The target is a polymerase nucleotidyl transferase domain-containing protein from Actinomycetes.

Target sequence, possibly a single domain of the protein: MKNYRASRFRPSTALGRIVVKHRDQILALARTYKATNVRVFGSLARGEDDDASDIDLLVDLEPGADLFDLAALDVELERLLGRPVDVVPARLLKPNAAVTAAADAKQL

Starting nanobody, numbered sequentially along the chain: QVQLQESGGGLVQAGGSLRLTCALSERTSNLLVMGWFRQPPGKEREFVASLLGKRGSTHYTDSVKGRFTISRDNAENTLYLQMNSLKTEDTAVYYCAAMVRSPYDRGSYEEYWGQGTQVTVSS

Predicted starting complex, target first:
């Protein structure tokens, strides 16, 4: 079975461009906190975000990661990006939410 | 200044149960995560279970899944660890920990630890 990957995120809004501008830093912070496969989802992924939108990131947690790692990553990303970031590990989504997030997700 | 105090440890036979309690000294809306760690005799401290402050999502180390349950009483600002089907390898000092977002800088946090409570499981 072929492993399907989310398509690349291409920014179309000011917020999307800020996220892409900091792509390397976001990925480095994620690795520090044992998170991988960083994807954008929600309104930002669809290009439907506005100035009030949160930044929604979907991640996979490495073996040995715990929710203290996730909480630290959330704080550090808000510092980096200057606005609230919602970091969501895929394995903690309920099944219906996981389907919706997967449909929207774009690879960072 | 958040302080954590554990209680509920003790001596129990294998197969038994204990309920650990961690009381926070003050209520805070800035709680990011709480959890339990343990240090077995002669070994390094290891993760046991955690609970997100906002979402309430939980996570457990593999060796305790199905036996331990982490929960929180929002009214009492208290974290619990219900430990069932205890095994001798669960013998350790159990520590409560919490991360709290800084009220002065949303890009920083402080980590708090309790002093620990001994759990001893005899065969």
């Amino acid at each position: 079975m072929k492993n399907y990957r989310a398509s690349r995120f291409r920014p179309s809004t000011a917020l999307g461009r800020i996220v892409v501008k900091h792509r390397d830093q976001i990925l480095a912070l994620a690795r520090t906190y044992k998170a991988t496969n960083v994807r954008v989802f929600g309104s930002l992924a669809r290009g439907e975000d506005d100035d009030a939108s949160d930044i929604d990131l979907l991640v996979d947690l490495e073996p040995g990661a715990d929710l203290f790692d996730l909480a630290a990553l959330d704080v550090e990303l808000e510092r980096l990006l200057g606005r609230p970031v919602d970091v969501v590990p895929a394995r903690l989504l309920k099944p219906n939410a996981a389907v919706t997030a997967a449909a929207d997700a774009k690879q960072l | 200044q958040v302080q954590l105090q554990e209680s509920g440890g003790g001596l129990v036979q294998a197969g038994g149960s204990l309920r650990l309690t961690c009381a926070l000294s003050e209520r805070t809306s800035n709680l990011l995560v709480m959890g339990w760690f343990r240090q077995p005799p002669g070994k390094e401290r290891e993760f046991v279970a955690s609970l997100l402050g906002k979402r309430g999502s939980t996570h457990y180390t593999d060796s305790v899944k199905g036996r331990f349950t982490i929960s929180r009483d929002n009214a009492e600002n208290t974290l619990y660890l219900q430990m069932n089907s205890l095994k001798t390898e669960d013998t350790a000092v159990y520590y409560c920990a919490a991360m709290v977002r800084s009220p002065y800088d949303r890009g920083s946090y402080e980590e708090y630890w309790g002093q620990g409570t001994q759990v001893t499981v005899s065969s």

All structures and binding outcomes described here are computed predictions, not measurements.

The first mutant changes the nanobody's Leu32 to Trp in CDR1 and Arg55 to Tyr in CDR2, and it comes out far behind in the prediction. In the starting design, Leu32 rests against target Val75 and Arg55 forms a salt bridge with target Asp86. The mutant has no reliable pose, so the added bulk and the lost charge are both only possible causes. The starting design remains the parent sequence, on which the next mutant is built.

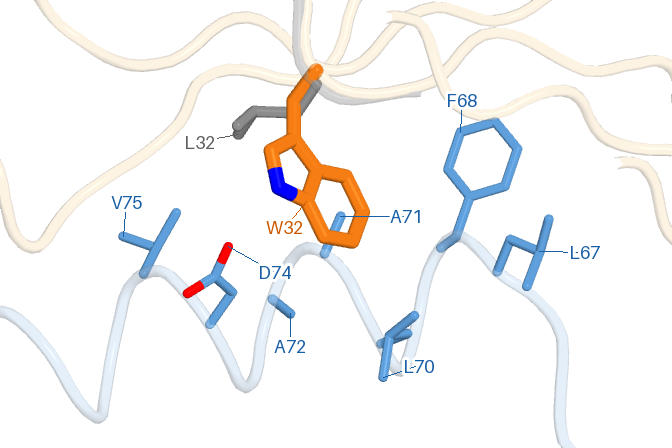
Leu32 to Trp, overlaid on the parent's pose near target Ala71 and Val75, with the old side chain gray, the new one orange and target residues blue. Here and below, any dashes link polar atoms that lie close in one sampled model; the description keeps to bonds found in a majority of the models.

Gly53 to Lys, in CDR2, is expected to enhance affinity. Neither residue makes a lasting contact with the target, but the neighboring Lys54 gains a salt bridge to target Asp86, while Leu52 loses its contact with target Leu67. The benefit may be indirect, with the replacement of a flexible glycine favoring a different loop shape. Lys53 enters the parent sequence.

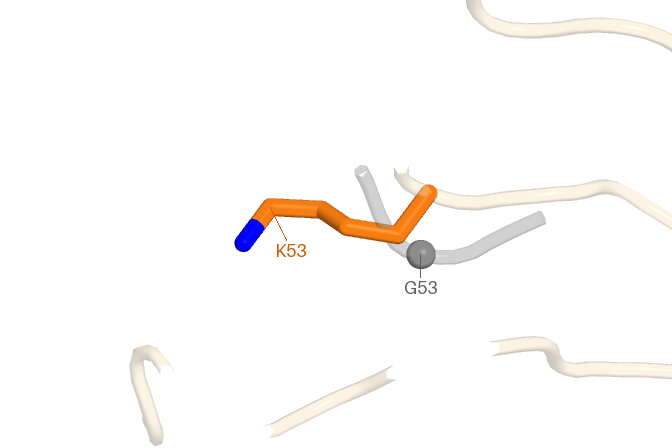
Gly53 to Lys, with no target residue near enough to be drawn.

Pairing Ala98 to Phe with Tyr109 to Leu, both in CDR3, is expected to reduce affinity sharply. Ala98 only grazes target Phe68, whereas Tyr109 lies against target Ala72 and Val75. The mutant cannot be placed on the target with confidence, leaving no contacts to show which mutation is responsible. Both are dropped.

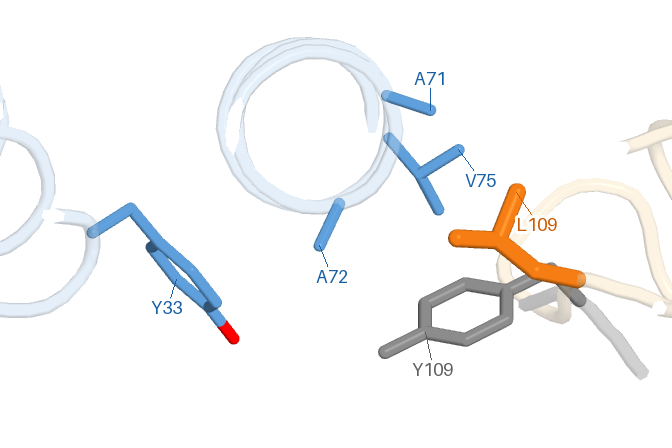
Tyr109 to Leu, beside target Tyr33, Ala71, Ala72 and Val75.

With His59 to Gly in CDR2 and Ser108 to Lys in CDR3, predicted affinity is about unchanged. His59 hydrogen-bonds to the target's Arg91 and Ala65 backbone and sits against its Asp66 and Leu67; glycine keeps only a faint touch on Leu67. Meanwhile, Lys108 reaches target Arg79, where serine merely brushed target Val75. Either the effects offset each other or neither matters much. The parent sequence stands.

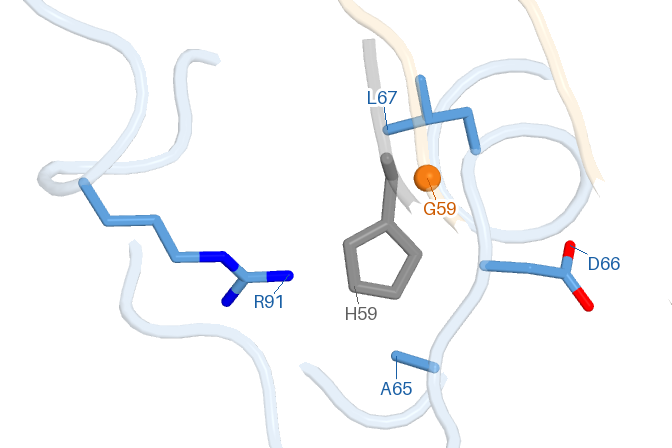
His59 to Gly, with target Ala65, Asp66, Leu67 and Arg91.

The mutant carrying Thr58 to Gln in CDR2 and Arg101 to Lys in CDR3 comes out behind in the prediction. Position 58 still skims target Leu67 and Leu92, and Lys101 preserves the salt bridge to target Glu78, so the contacts do not explain the decline. Neither mutation is kept.

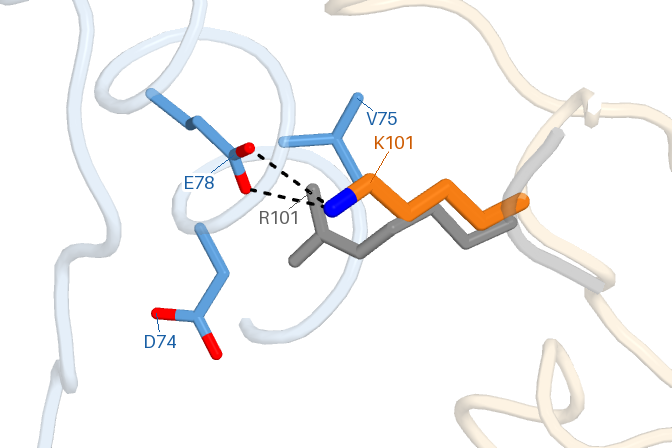
Arg101 to Lys, near target Asp74, Val75 and Glu78.

Changing His59 to Leu in CDR2 and Gly107 to Tyr in CDR3 puts the mutant ahead in the prediction. Leucine gives up the histidine's hydrogen bonds but stays against target Asp66 and Leu67. Tyr107 lies along target Glu78 and Arg79, where glycine made little contact, and the nanobody's Lys54 adds a salt bridge to target Asp74. A nonpolar neighbor for target Leu67 or the tyrosine's added surface could each help, and this pair does not separate them. Both join the parent sequence.

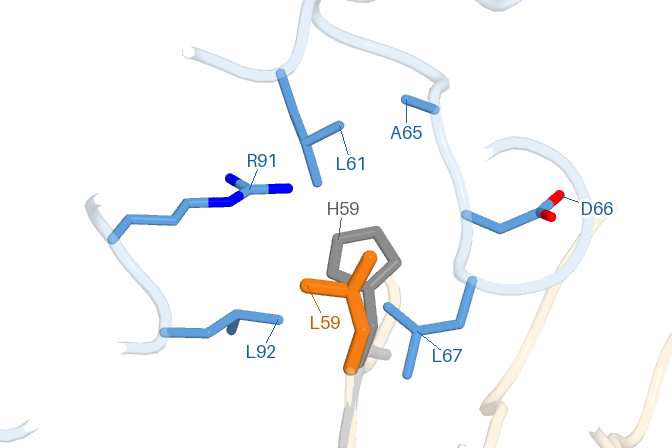
His59 to Leu, among target Ala65, Asp66, Leu67, Arg91 and Leu92.

Tyr109 to Phe, in CDR3, leaves the prediction level. Either ring covers target Ala72 and Val75, suggesting that the hydroxyl adds little on this nonpolar stretch of helix. The parent sequence retains tyrosine.

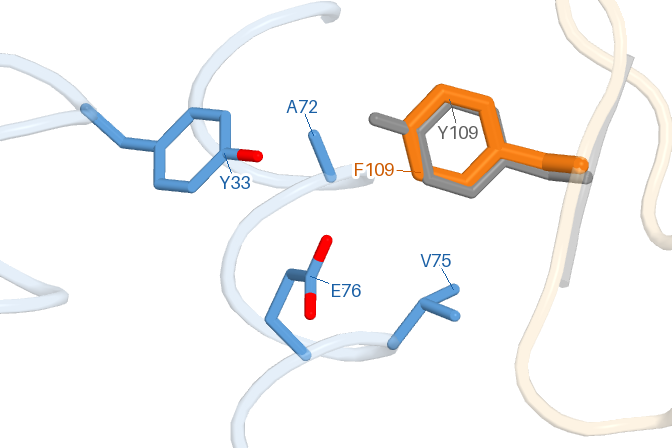
Tyr109 to Phe, with target Tyr33, Ala72, Val75 and Glu76.

Two adjacent CDR2 mutations, Ser57 to Phe and Thr58 to Ile, are together expected to enhance affinity. Serine scarcely reaches target Leu67 and Leu92, but Phe57 settles against a hydrophobic patch formed by target Val88, Pro89, Leu92 and Leu93. Ile58 stays as peripheral as the threonine. Nearby, the nanobody's Leu52 regains target Leu67, and its Arg55 meets target Val88. Covering the patch with a ring is the likeliest explanation, although the mutations are not tested separately. Both are carried forward.

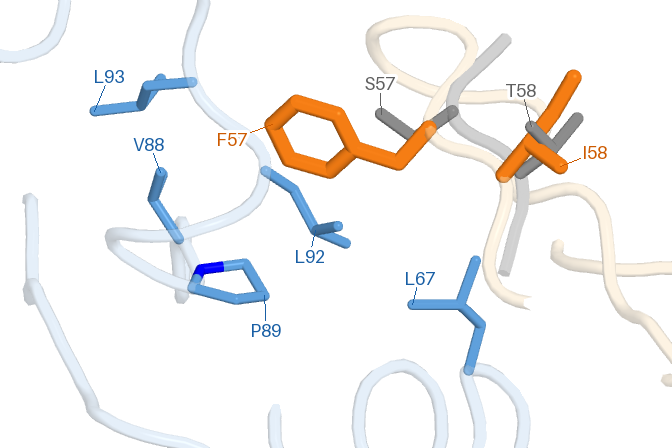
Ser57 to Phe and Thr58 to Ile, with target Leu67, Val88, Pro89, Leu92 and Leu93.

In the same loop, Phe57 to Asp combined with Leu59 to His is expected to reduce affinity. Asp57 holds only Leu92 of the target's hydrophobic patch, and the nanobody's Leu52 again loses target Leu67. His59 recovers its earlier hydrogen bonds and Arg55 gains one to the backbone of target Val87, apparently without making up the difference. A carboxylate is a plausible liability on so nonpolar a surface, though removing Leu59 may also cost something. The parent sequence is unchanged.

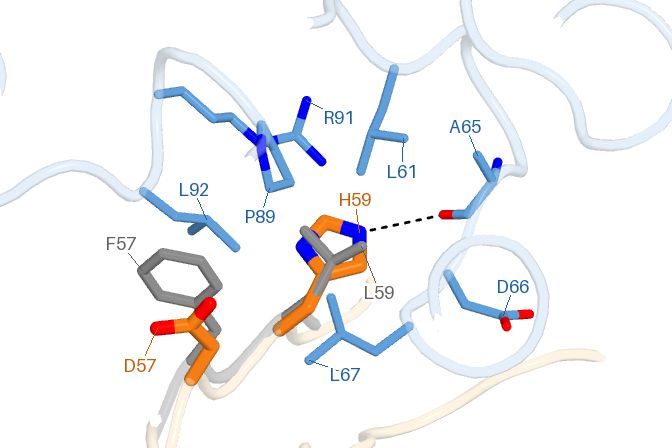
Phe57 to Asp and Leu59 to His, near target Ala65, Asp66, Leu67, Pro89, Arg91 and Leu92.

Ser50 to Ile in CDR2, made alongside Tyr107 to Lys in CDR3, comes out behind in the prediction. Isoleucine keeps contact with target Leu67 and Phe68 and adds Asp66, but its side chain cannot make the serine's hydrogen bond to the Leu67 backbone. Lys107 retains the packing and backbone hydrogen bond with target Arg79 while losing target Glu78. The missing serine bond or a positive charge beside Arg79 could be at fault, and neither mutation is adopted.

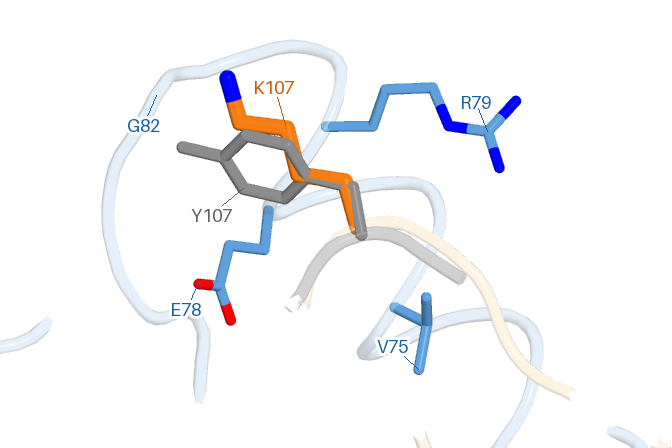
Tyr107 to Lys, beside target Val75, Glu78, Arg79 and Gly82.

Reverting Tyr107 to Gly on its own makes little difference to predicted affinity. The ring's contacts with target Glu78 and Arg79 disappear, but the backbone hydrogen bond to Arg79 survives, and the nanobody's Arg106 now leans on Glu78. The ring therefore looks dispensable, which points toward Leu59 as the source of their earlier joint gain, although CDR2 has changed since then. Tyr107 stays in the parent sequence.

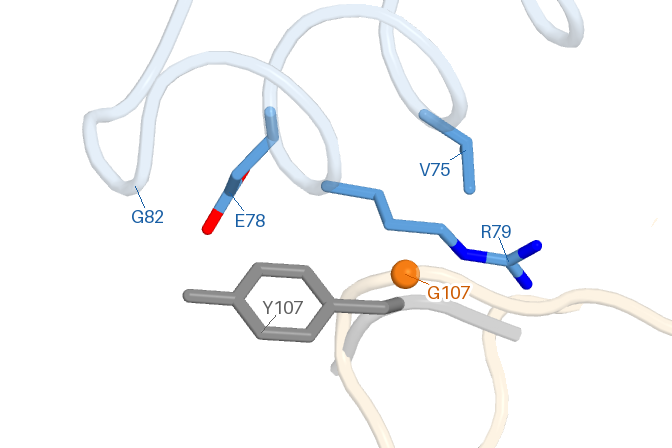
Tyr107 to Gly, beside target Val75, Glu78, Arg79 and Gly82.

The CDR2 mutant with Lys54 to Arg and Ile58 to Lys comes out roughly even with the parent sequence. Lys54 forms salt bridges to target Asp74 and Asp86, whereas Arg54 simply rests against Asp86. Position 58 remains at the fringe of target Leu67 and Leu92. The two bridges seem not to be essential, at least while the loop stays positively charged. Neither mutation is retained.

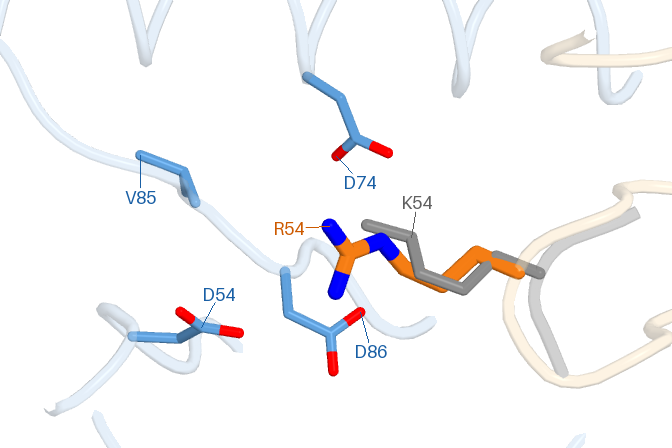
Lys54 to Arg, with target Asp54, Asp74, Val85 and Asp86.

Gly35 to Ser, in CDR1, is expected to reduce affinity. Glycine hardly touches target Phe68, while serine presses against it, as the nanobody's Glu111 now also does. In exchange, framework Phe37 loses Phe68, Val33 loses target Ala71, and Ser50 loses its hydrogen bond to target Leu67. Glycine probably leaves room for the target's ring, so that even a small side chain disturbs how it seats. Gly35 is kept.

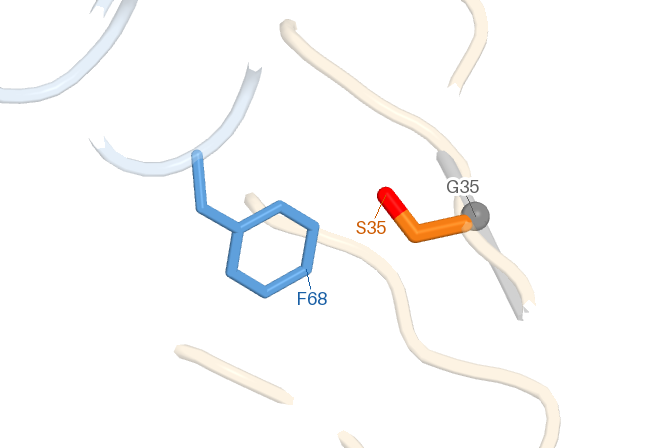
Gly35 to Ser, next to target Phe68.

For Leu59 to Ile in CDR2, the prediction holds steady. Isoleucine maintains the contacts with target Asp66 and Leu67 and adds target Leu92, while the nanobody's Phe57 picks up Leu67. The two aliphatic shapes appear interchangeable despite the extra contacts, and leucine remains.

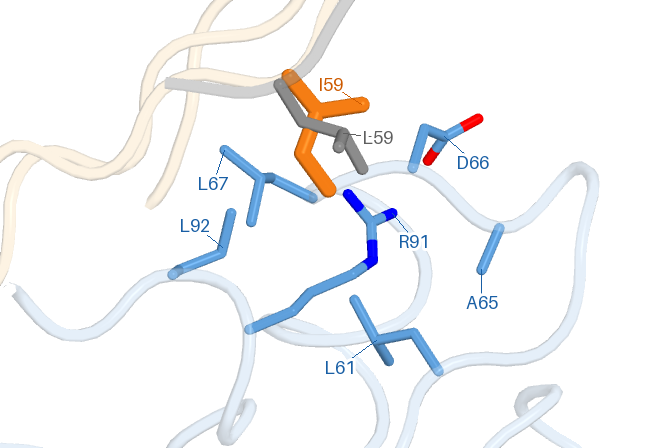
Leu59 to Ile, among target Ala65, Asp66, Leu67, Arg91 and Leu92.

Ala97 to Arg, at the base of CDR3, has no clear effect on expected affinity. Both side chains contact target Phe68. The contacts do not reveal how so much more bulk is accommodated, though a flexible arginine might direct its charged end away from the ring. The parent sequence keeps alanine.

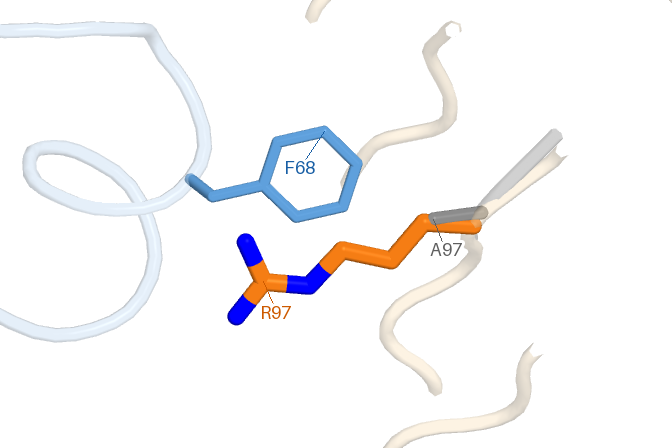
Ala97 to Arg, next to target Phe68.

Mutating Arg55 to Phe in CDR2 leaves predicted affinity much as it was. The salt bridge to target Asp86 and the contact with target Val88 give way to a ring lying against Asp86. This suggests that the charge at 55 is optional here, and it casts suspicion on Trp32 in the first mutant, although that had tyrosine at 55 and a different parent sequence. Arg55 stays.

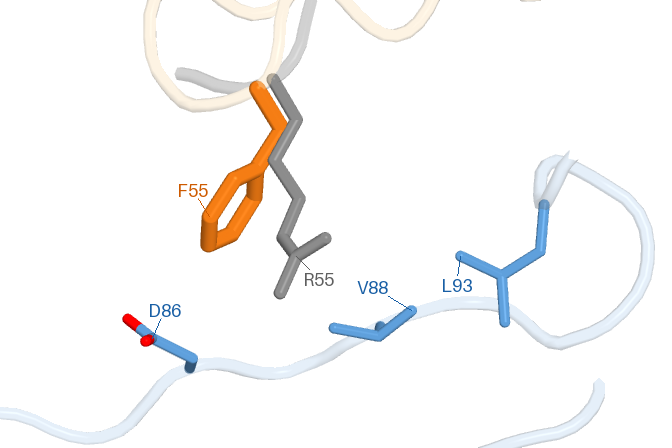
Arg55 to Phe, with target Asp86, Val88 and Leu93.

Phe57 to Tyr in CDR2, together with Tyr109 to Arg in CDR3, comes out neither ahead nor behind in the prediction. Tyr57 keeps target Pro89 and Leu92 and trades target Val88 and Leu93 for Leu67. Arg109 keeps target Ala72 and loses Val75, but gains a hydrogen bond to target Tyr33 and a salt bridge to target Glu76. The nanobody's Lys54 also lets go of target Asp74. New polar contacts may balance the losses, and the parent sequence remains as it is.

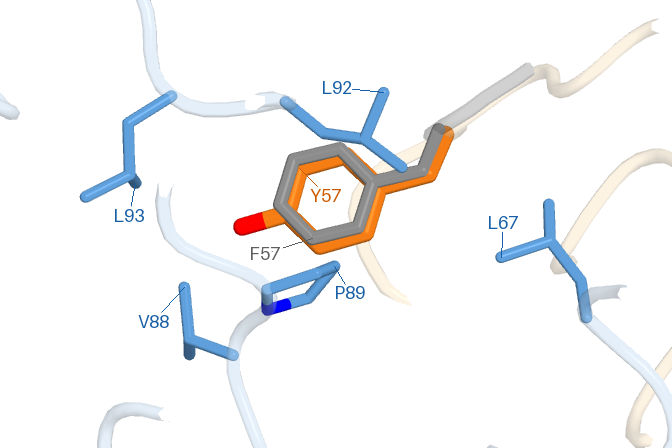
Phe57 to Tyr, with target Leu67, Val88, Pro89, Leu92 and Leu93.

Tyr109 to Leu, made alone in CDR3, is predicted to bind about as well as the parent sequence. Leucine covers target Ala72 and Val75 just as tyrosine does, so an aromatic ring seems unnecessary. By inference, Ala98 to Phe is the likelier cause of the large drop when these two were paired, though the background differs. Tyr109 is retained.

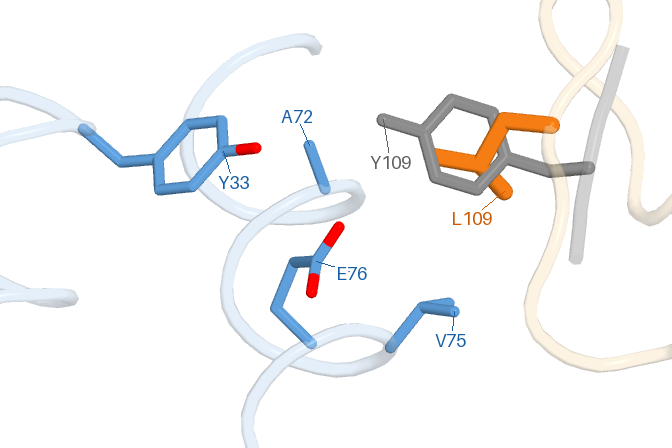
Tyr109 to Leu, with target Tyr33, Ala72, Val75 and Glu76.

The best design overall carries Gly53 to Lys, Ser57 to Phe, Thr58 to Ile, His59 to Leu and Gly107 to Tyr. It comes out far ahead of the starting nanobody in the prediction, with a confidently modelled interface.

Final sequence: QVQLQESGGGLVQAGGSLRLTCALSERTSNLLVMGWFRQPPGKEREFVASLLKKRGFILYTDSVKGRFTISRDNAENTLYLQMNSLKTEDTAVYYCAAMVRSPYDRYSYEEYWGQGTQVTVSS

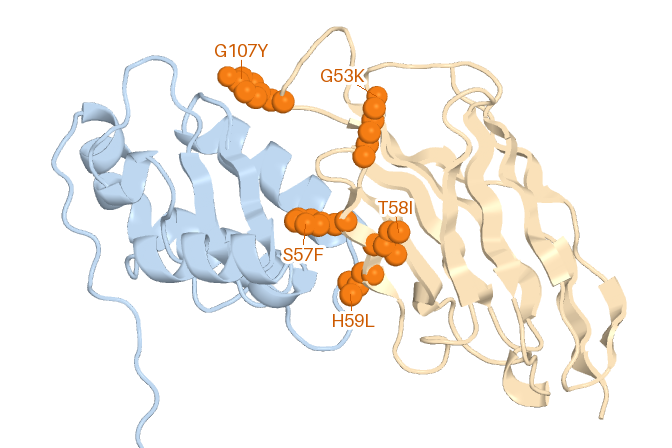
The final complex, with the target pale blue, the nanobody pale orange and the side chains that differ from the start as orange spheres.

The predictions favor a binder that fits closely around target Leu67 and Phe68, using nonpolar side chains at Val33, Phe37, Leu52 and Met99, a hydrogen bond from Ser50, and the space left by Gly35. In CDR2, they favor an aromatic residue at 57 over target Pro89 and Leu92, leucine or isoleucine at 59, and lysine over glycine at 53, apparently for an indirect effect on the loop.

Around this core, the binder's Lys54, Arg55, Arg101 and Arg106 meet the target's acidic Asp74, Glu78 and Asp86, although the bridges from 54 or 55 can be given up at little predicted cost. Binder position 109 accepts tyrosine, phenylalanine or leucine against target Ala72 and Val75, and 107 does about as well with glycine as with tyrosine.

The predictions argue against serine at binder position 35 and, less directly because the evidence comes from paired mutations, against large rings at 32 or 98 and an acid at 57. Ser50 and Arg101 are also safest left alone, since each is replaced only in a pair that falls behind.